Designing a minibinder against YhbY

The chemical problem at this site is how to cover a patch of leucine, isoleucine and valine side chains bordered by glutamates and small polar residues. Nonpolar surface is best buried, while burying a charge or a hydroxyl is costly unless it finds a partner. The target is YhbY from Bacillota, an RNA-binding protein involved in ribosome assembly. Every structure and effect described here is computed, and none has been confirmed by experiment.

Target sequence: MMLTKKEKNQLKKAATNLKPVVLIGKDGITQNVIQSIQQVIKKQELIKISILKTYSGLEKEELAELLASVTSSEVVFIIGRTIILYKKNKEINAYGTN

Starting binder, 94 residues: SFELESVKVVKRKDKLRLHAKGRIGKDRYEFFYSIDKGKGRFSLYAVVEDADGDKFLVELKKYDADDSDKKLPSSVTLLLDDGKNKIRVTIRLN

This is the structural model for those sequences.
């Protein structure tokens, strides 16, 4: 699924008030992190992930793309130490994407 | 056997980011590689998708980076053995 520019802008605005649901710290990208993302994004579709200062792995752009790939989601945007991922759940579709 | 489908490379001063995609038959592979020589950091991960669509992450061991020439490498060799397939691909960065 590919988001249009309009859809990304809509999701970016909606993500402003989200609280981080997953934190990536010194332990990096663990199976638990991946499973947490998969479980939460299935229900919430649009999630915020925080990269803690203790994380010392991939640059944030590559980290975001890796997380999107392994969780079959899309990167909406990256700002500061925050990654926003989106995965449509056809049963929910709370954000009205195609 | 391994078919390299795409490579994206971003180089800046002492930093390199690489995202490579390829496949062996129906098995798909994505490599995520970052170098930060200023911080002495190197990370390499692969996301493997098998023919059934199941995905898993492989963290590849960081190699020791010798900073003797203080330059980013001119090529990167990606190595992966996931038990089913062995991948060796060299990507030129110039």
């Amino acid at each position: 699924m590919m988001l249009t520019k309009k859809e990304k802008n809509q999701l970016k605005k909606a993500a402003t008030n989200l609280k981080p649901v997953v934190l990536i710290g010194k332990d990096g990208i663990t199976q638990n992190v991946i499973q947490s993302i998969q479980q939460v994004i299935k229900k919430q579709e649009l999630i915020k992930i925080s990269i803690l200062k203790t994380y010392s792995g991939l640059e944030k752009e590559e980290l975001a793309e890796l997380l999107a790939s392994v969780t079959s989601s899309e990167v909406v945007f990256i700002i500061g130490r925050t990654i926003i991922l989106y995965k449509k759940n056809k049963e929910i579709n709370a954000y009205g994407t195609n | 056997s391994f078919e390299l489908e795409s490579v994206k490379v971003v180089k800046r001063k002492d930093k390199l980011r690489l995202h490579a995609k390829g496949r062996i038959g129906k098995d798909r592979y994505e490599f995520f590689y970052s170098i930060d020589k200023g911080k002495g950091r190197f990370s390499l991960y692969a996301v493997v998708e098998d023919a059934d669509g199941d995905k898993f992450l492989v963290e590849l061991k960081k190699y020791d980076a010798d900073d003797s020439d203080k330059k980013l490498p001119s090529s990167v060799t990606l190595l992966l053995d996931d038990g089913k397939n062995k991948i060796r691909v060299t990507i030129r960065l110039n």

The binder presents a beta sheet to helices and loops of the target. Its Phe32 (strand 3), Tyr45 and Val47 (strand 4) and Leu57 (strand 5) cover the patch formed by target Ile29, Ile34, Leu58, Leu66 and Val70. Around them, binder Arg17 (strand 2) forms salt bridges with target Glu61 and Glu62, while binder Glu30 (strand 3) and Lys55 (strand 5) hydrogen-bond to target Ser69. All substitutions are in the binder, and each round builds on, and is compared with, the best design so far.

Round 1 makes L18V/S43L/Y45I/V47F, and the predicted interaction is essentially undisturbed. On strand 4, Ile45 keeps target Leu66 but gives up the tyrosine's contacts with Ile29 and Leu58, while the larger Phe47 adds target Ile34 and Leu66 to Val70. Binder Leu43 meets target Leu58 as the serine did, and Val18 makes no lasting contact. The binder shifts and its salt bridges rearrange. Nonpolar gains and losses may roughly cancel, and the starting design stays.

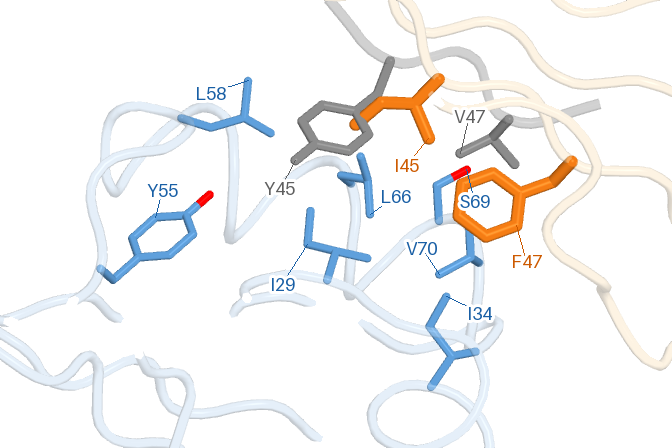
Y45I/V47F near target Ile29, Ile34, Leu58, Leu66 and Val70, with old side chains in gray, new ones in orange and target residues in blue. Dashes in these pictures mark polar contacts in a single prediction; the text goes by what most predictions agree on, which may be fewer bonds.

In round 2's E30V/K55E variant, the predicted bond with the target is far weaker, and the binder cannot be placed reliably. Valine cannot make binder Glu30's hydrogen bond to target Ser69. Binder Lys55 rests against target Val70 and hydrogen-bonds to Ser72 and the Ser69 backbone, a role that a shorter, negative glutamate probably cannot fill. Either loss could be responsible.

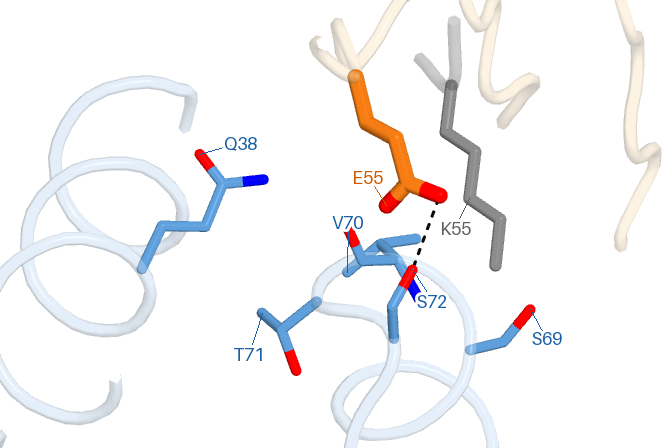
K55E near target Ser69, Val70 and Ser72.

With R17K/F32Q/R41L/F56L in round 3, the modelled complex seems far more loosely bound, and its arrangement is uncertain. Glutamine puts a polar amide where binder Phe32 lies against target Glu65 and Leu66, a plausible cost. Lysine keeps the charge of binder Arg17 but lacks its broad guanidinium group. The other substitutions alter binder Arg41, which touches target Ser56, and Phe56, which only grazes target Val70.

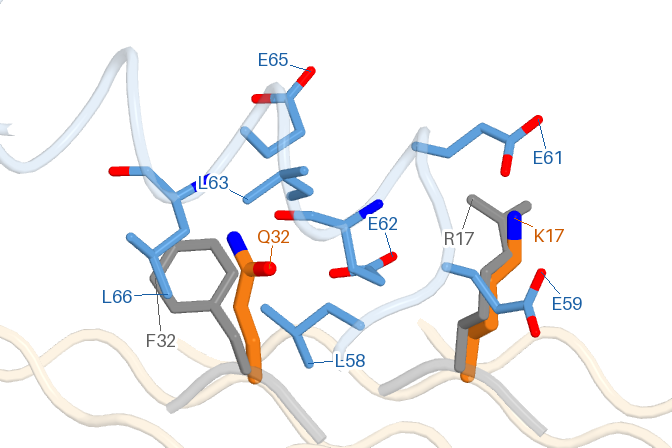
R17K/F32Q laid onto the earlier design's pose, near target Glu61, Glu62, Glu65 and Leu66.

Due to F32N/V47S in round 4, the predicted interaction is severely undermined, and no dependable binding geometry emerges. The original binder side chains cover target Leu66 and Val70, respectively. Their replacements are smaller and polar, which probably leaves this oily stretch of helix poorly shielded from water.

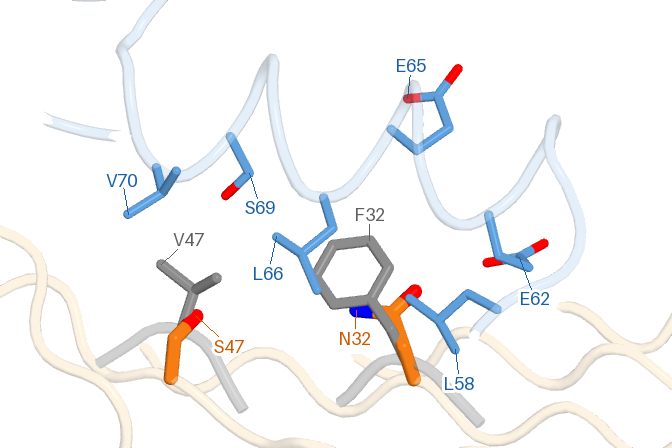
F32N/V47S laid onto the earlier design's pose, near target Glu65, Leu66 and Val70.

In round 5's H19K/K55S variant, binding is predicted to be far weaker, with the binder's position unresolved. Binder His19 on strand 2 only brushes target Glu62. The likelier cause is the loss of Lys55, since serine seems too short to span target Val70 and reach Ser69 and Ser72.

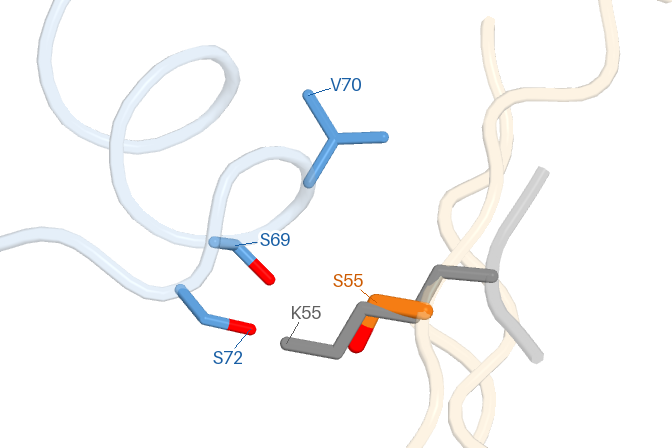
K55S near target Ser69, Val70 and Ser72.

With K13G/Y33I in round 6, the modelled complex seems more tightly bound, and this becomes the best design so far. Binder position 13 is in a loop with no lasting target contact, and Ile33 on strand 3 drops the tyrosine's faint contact with target Leu58. Elsewhere, binder Phe32 gains target Ser69, while Arg17 loses its packing against target Glu61 and Ser34 draws back from target Leu58. These contacts do not clearly explain the gain, which may come through the binder's own fold.

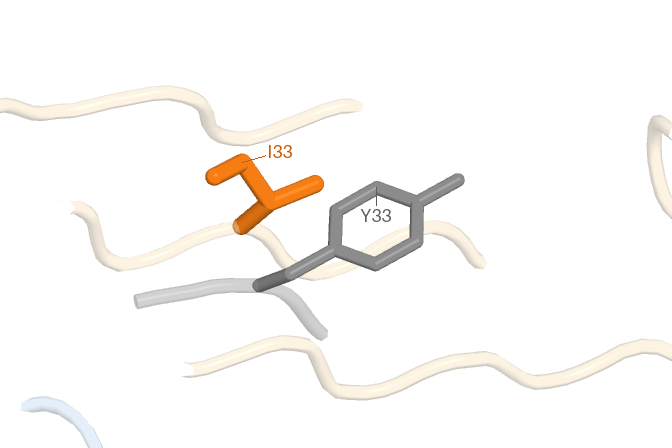
Y33I, with no target residue close enough to be drawn.

Due to S1E/F2L/H19R/V48D in round 7, the predicted interaction is badly undermined, and the binder finds no clear placement. Of the original residues, only His19 approaches the target, skimming Glu65, so lost contacts explain little. Aspartate is a poor strand former, and at position 48 it may unsettle strand 4, next to binder Val47.

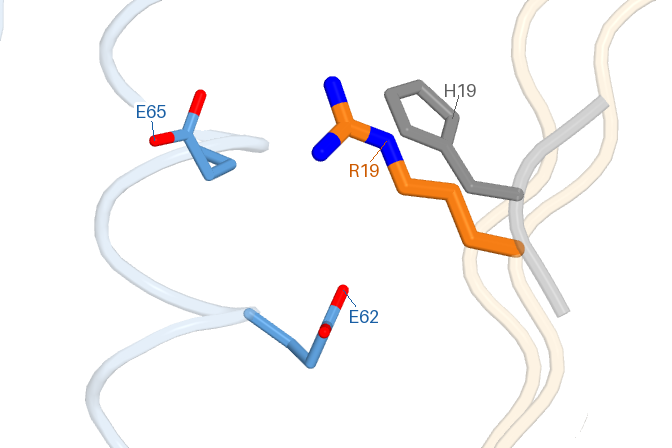
H19R near target Glu62 and Glu65.

In round 8's R17I/F32Y variant, the predicted bond is weaker than in the best design so far. Binder Ile17 still touches target Glu59 and Glu62 but offers them no positive charge. Tyr32 keeps target Glu65 and Leu66 and trades Ser69 for Leu58. Binder Val47 also loses target Ser69, and Lys55 loses its hydrogen bond to target Ser72, suggesting a poorer fit at that end of the helix.

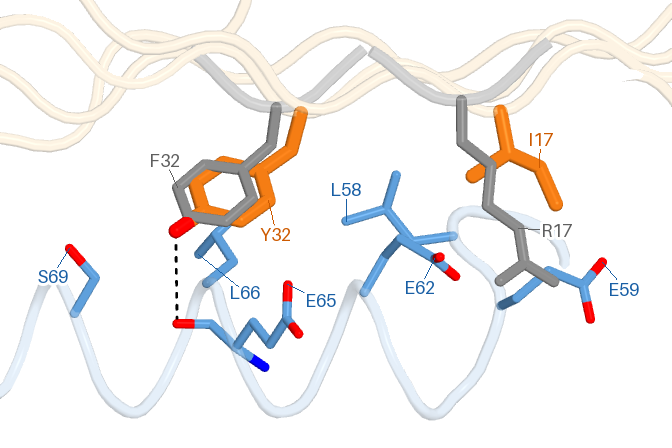
R17I/F32Y near target Leu58, Glu59, Glu62, Glu65, Leu66 and Ser69.

With R17A/E30F/S34A/K55N in round 9, the modelled complex seems much looser, and its geometry cannot be trusted. The binder loses Arg17's charge beside target Glu59 and Glu62, Glu30's hydrogen bond to target Ser69, and Lys55's long reach across target Val70. Binder Ser34 has only a marginal contact to lose. Stripping both polar edges of the interface together probably accounts for the result.

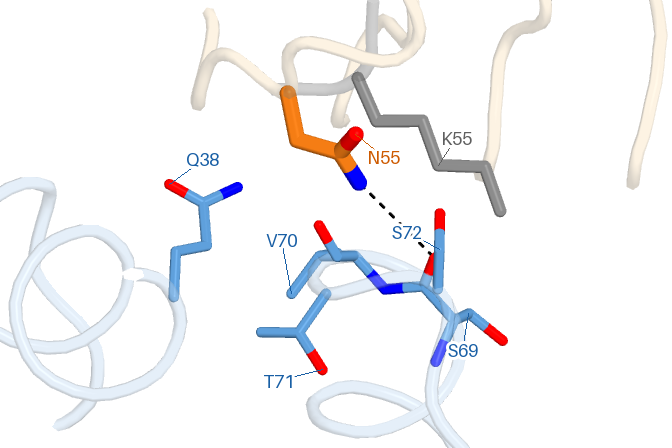
K55N near target Ser69, Val70 and Ser72.

Due to S43A/D69S in round 10, the predicted interaction is reinforced, and both substitutions are carried forward. Binder Ala43 on strand 4 keeps target Leu58 and adds Gly57. A methyl group plausibly suits this loop better than a hydroxyl, which is costly to take out of water. Binder Phe32 and Ser34 also settle against target Leu58, though Phe32 loses target Ser69. The binder's own position 69 lies in a loop with no lasting target contact, but an indirect contribution cannot be excluded.

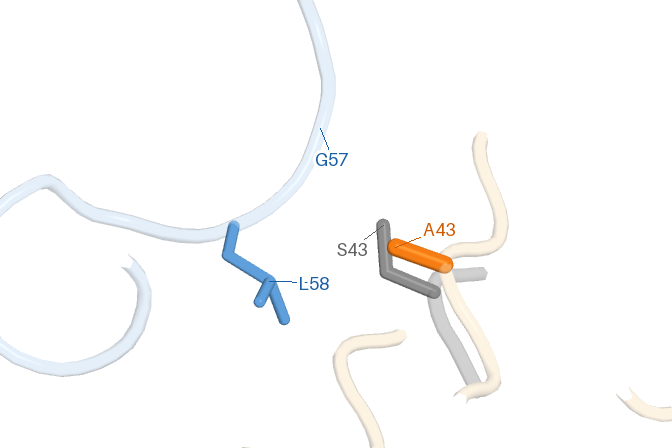
S43A near target Gly57 and Leu58.

In round 11's K55S/L57Y variant, the predicted bond is far weaker, and no credible complex emerges. Binder Leu57 sits against target Ile29 and Leu66 and makes a backbone hydrogen bond to Gln31. A larger ring with a hydroxyl may fit poorly there. However, K55S again removes the lysine's hydrogen bonds, so the tyrosine cannot be judged separately.

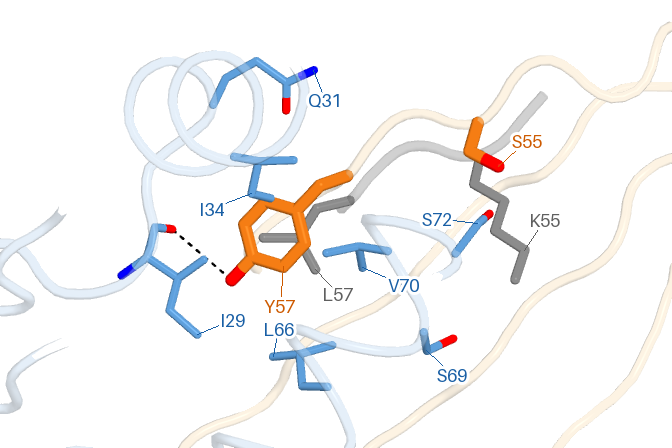
K55S/L57Y near target Ile29, Gln31, Leu66, Ser69, Val70 and Ser72.

With F32Y/A43H in round 12, the modelled complex seems far more loosely bound, and the binder's orientation is in doubt. Both original side chains touch target Leu58, Phe32 from strand 3 and Ala43 from strand 4. Adding a hydroxyl to one and a polar ring to the other may make that leucine harder to bury.

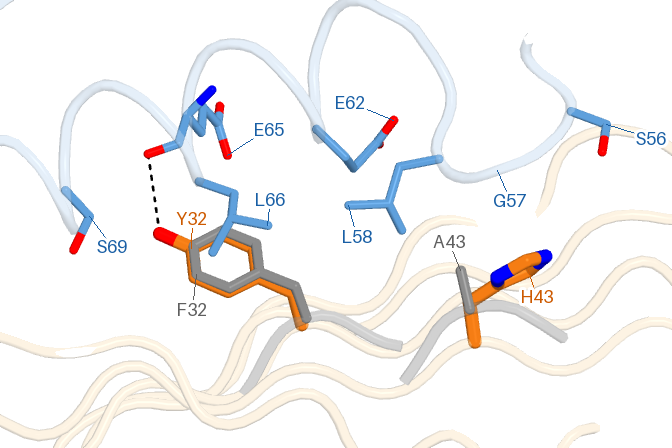
F32Y/A43H near target Gly57, Leu58, Glu65 and Leu66.

Due to F32Y/R41M in round 13, the predicted interaction is sharply undermined. Binder Tyr32 keeps the phenylalanine's contacts with target Leu58, Glu65 and Leu66, but Met41 on strand 4 scarcely reaches target Ser56, where the arginine rested. Binder Val47 loses target Ser69, as in round 8, while Arg17 gains a salt bridge to target Glu61. These modest changes do not explain so large a drop, although removing a positive charge near an acidic surface may contribute.

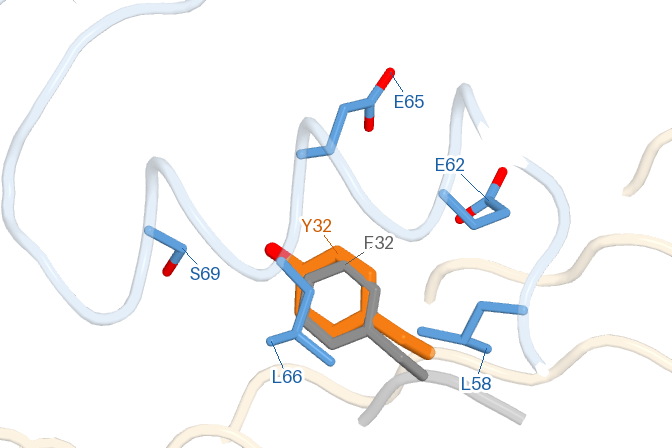
F32Y near target Leu58, Glu65 and Leu66.

In round 14's L18S/A43S/Y45L/K55W variant, predicted binding is much weaker, and the binder has no well-defined position. Leucine may not match binder Tyr45's spread across target Ile29, Leu58 and Leu66, though round 1 accommodates isoleucine there alongside Phe47. Tryptophan lacks Lys55's flexible, charged tip, and Ser43 returns a hydroxyl to the spot beside target Leu58. Binder Leu18 has no lasting target contact to lose.

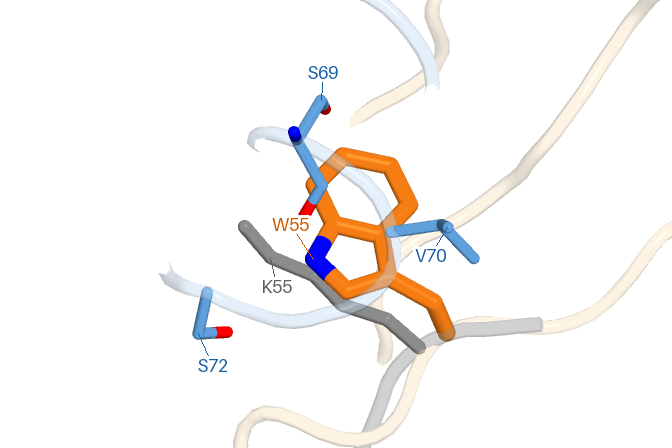
K55W laid onto the earlier design's pose, near target Ser69, Val70 and Ser72.

With F32R/A43K in round 15, the modelled complex seems far looser, and its structure is unreliable. Positive charge might appear to suit the nearby target glutamates, but these binder positions cover target Gly57, Leu58 and Leu66. Burying charged groups there probably costs more than any salt bridge could return.

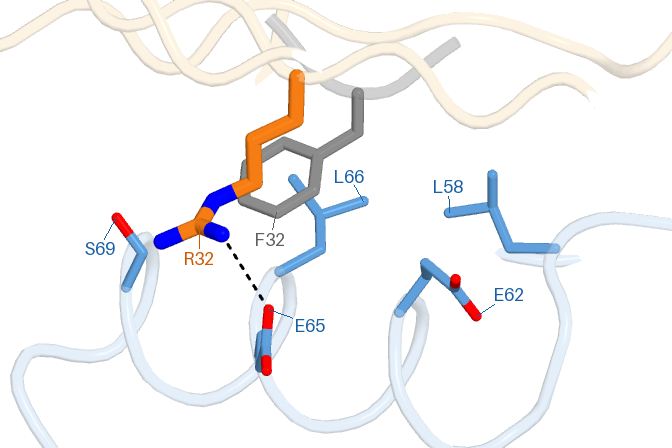
F32R near target Leu58, Glu62, Glu65 and Leu66.

Due to R17Q/H19F/E30D/A43E in round 16, the predicted interaction is heavily undermined. Binder Gln17 keeps target Glu59 but loses the salt bridge to Glu62. The shorter Asp30 no longer hydrogen-bonds to target Ser69, and Glu43 only skims target Tyr55, Gly57 and Leu58. Binder Phe19 gains target Leu58 and Glu62, but the binder shifts, parting its Arg41 from target Ser56, Lys55 from Val70 and Leu57 from Ile29. The new aromatic contacts apparently cannot offset these losses.

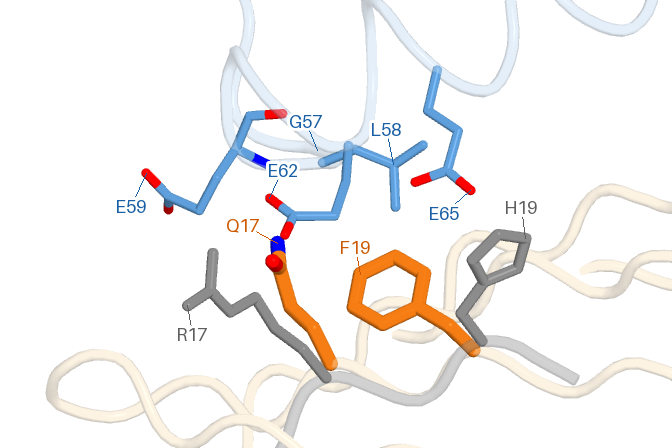
R17Q/H19F near target Leu58, Glu59 and Glu62.

In round 17's G38K/K62L/S74E/L78F variant, the predicted bond is stronger than in the best design so far, and the substitutions are kept. They lie in binder loops (38 and 74) and on strands 5 and 6 (62 and 78), with no lasting target contact before or after. Elsewhere, binder Val47 gains target Leu66, Leu57 gains target Ile34, and Lys55 adds a backbone hydrogen bond with target Gln38. Binder Phe32 and Ser34 lose target Leu58. The effect is presumably indirect and cannot be assigned to one substitution.

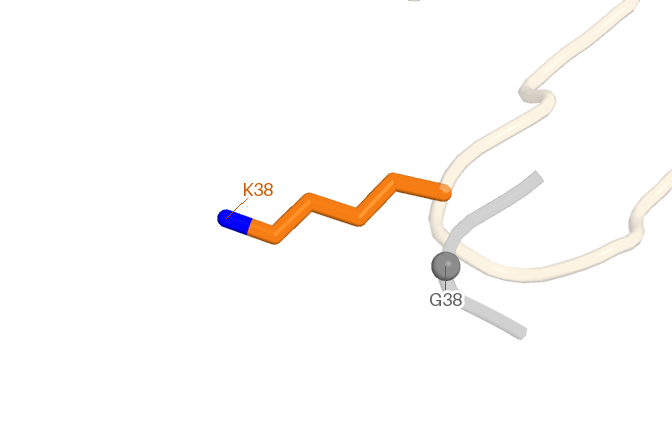
G38K, with no target residue close enough to be drawn.

The round 17 design is the best overall, carrying K13G/Y33I/G38K/S43A/K62L/D69S/S74E/L78F. It is predicted to bind far better than the start, and its interface is modelled with confidence.

Final binder: SFELESVKVVKRGDKLRLHAKGRIGKDRYEFFISIDKKKGRFALYAVVEDADGDKFLVELKLYDADDSSKKLPESVTFLLDDGKNKIRVTIRLN

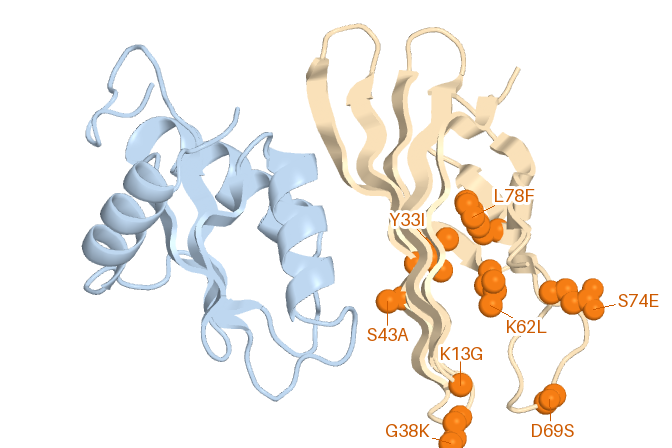
The whole final complex, with the target in pale blue, the binder in pale orange and side chains that differ from the start as orange spheres.

The predictions favor a largely nonpolar sheet face over target Ile29, Ile34, Leu58, Leu66 and Val70. On the binder, that means phenylalanine at 32, tyrosine at 45, valine at 47, leucine at 57 and alanine at 43, facing target Gly57 and Leu58. Round 1 suggests that another hydrophobic combination at 43, 45 and 47 can do about as well. At the edges, the predictions favor long, charged side chains: binder Arg17 for target Glu62, Glu30 for target Ser69, and Lys55 for target Ser69, Val70 and Ser72.

They disfavor replacing those edge residues, placing polar or charged groups at binder position 32 (even tyrosine's hydroxyl), and placing histidine or a charge at 43. Every variant that does so fares worse, though always alongside other substitutions, so each preference remains an inference. Since only Ala43 among the retained substitutions makes steady contact with the target, the predictions also favor preserving this binding face while varying the scaffold around it.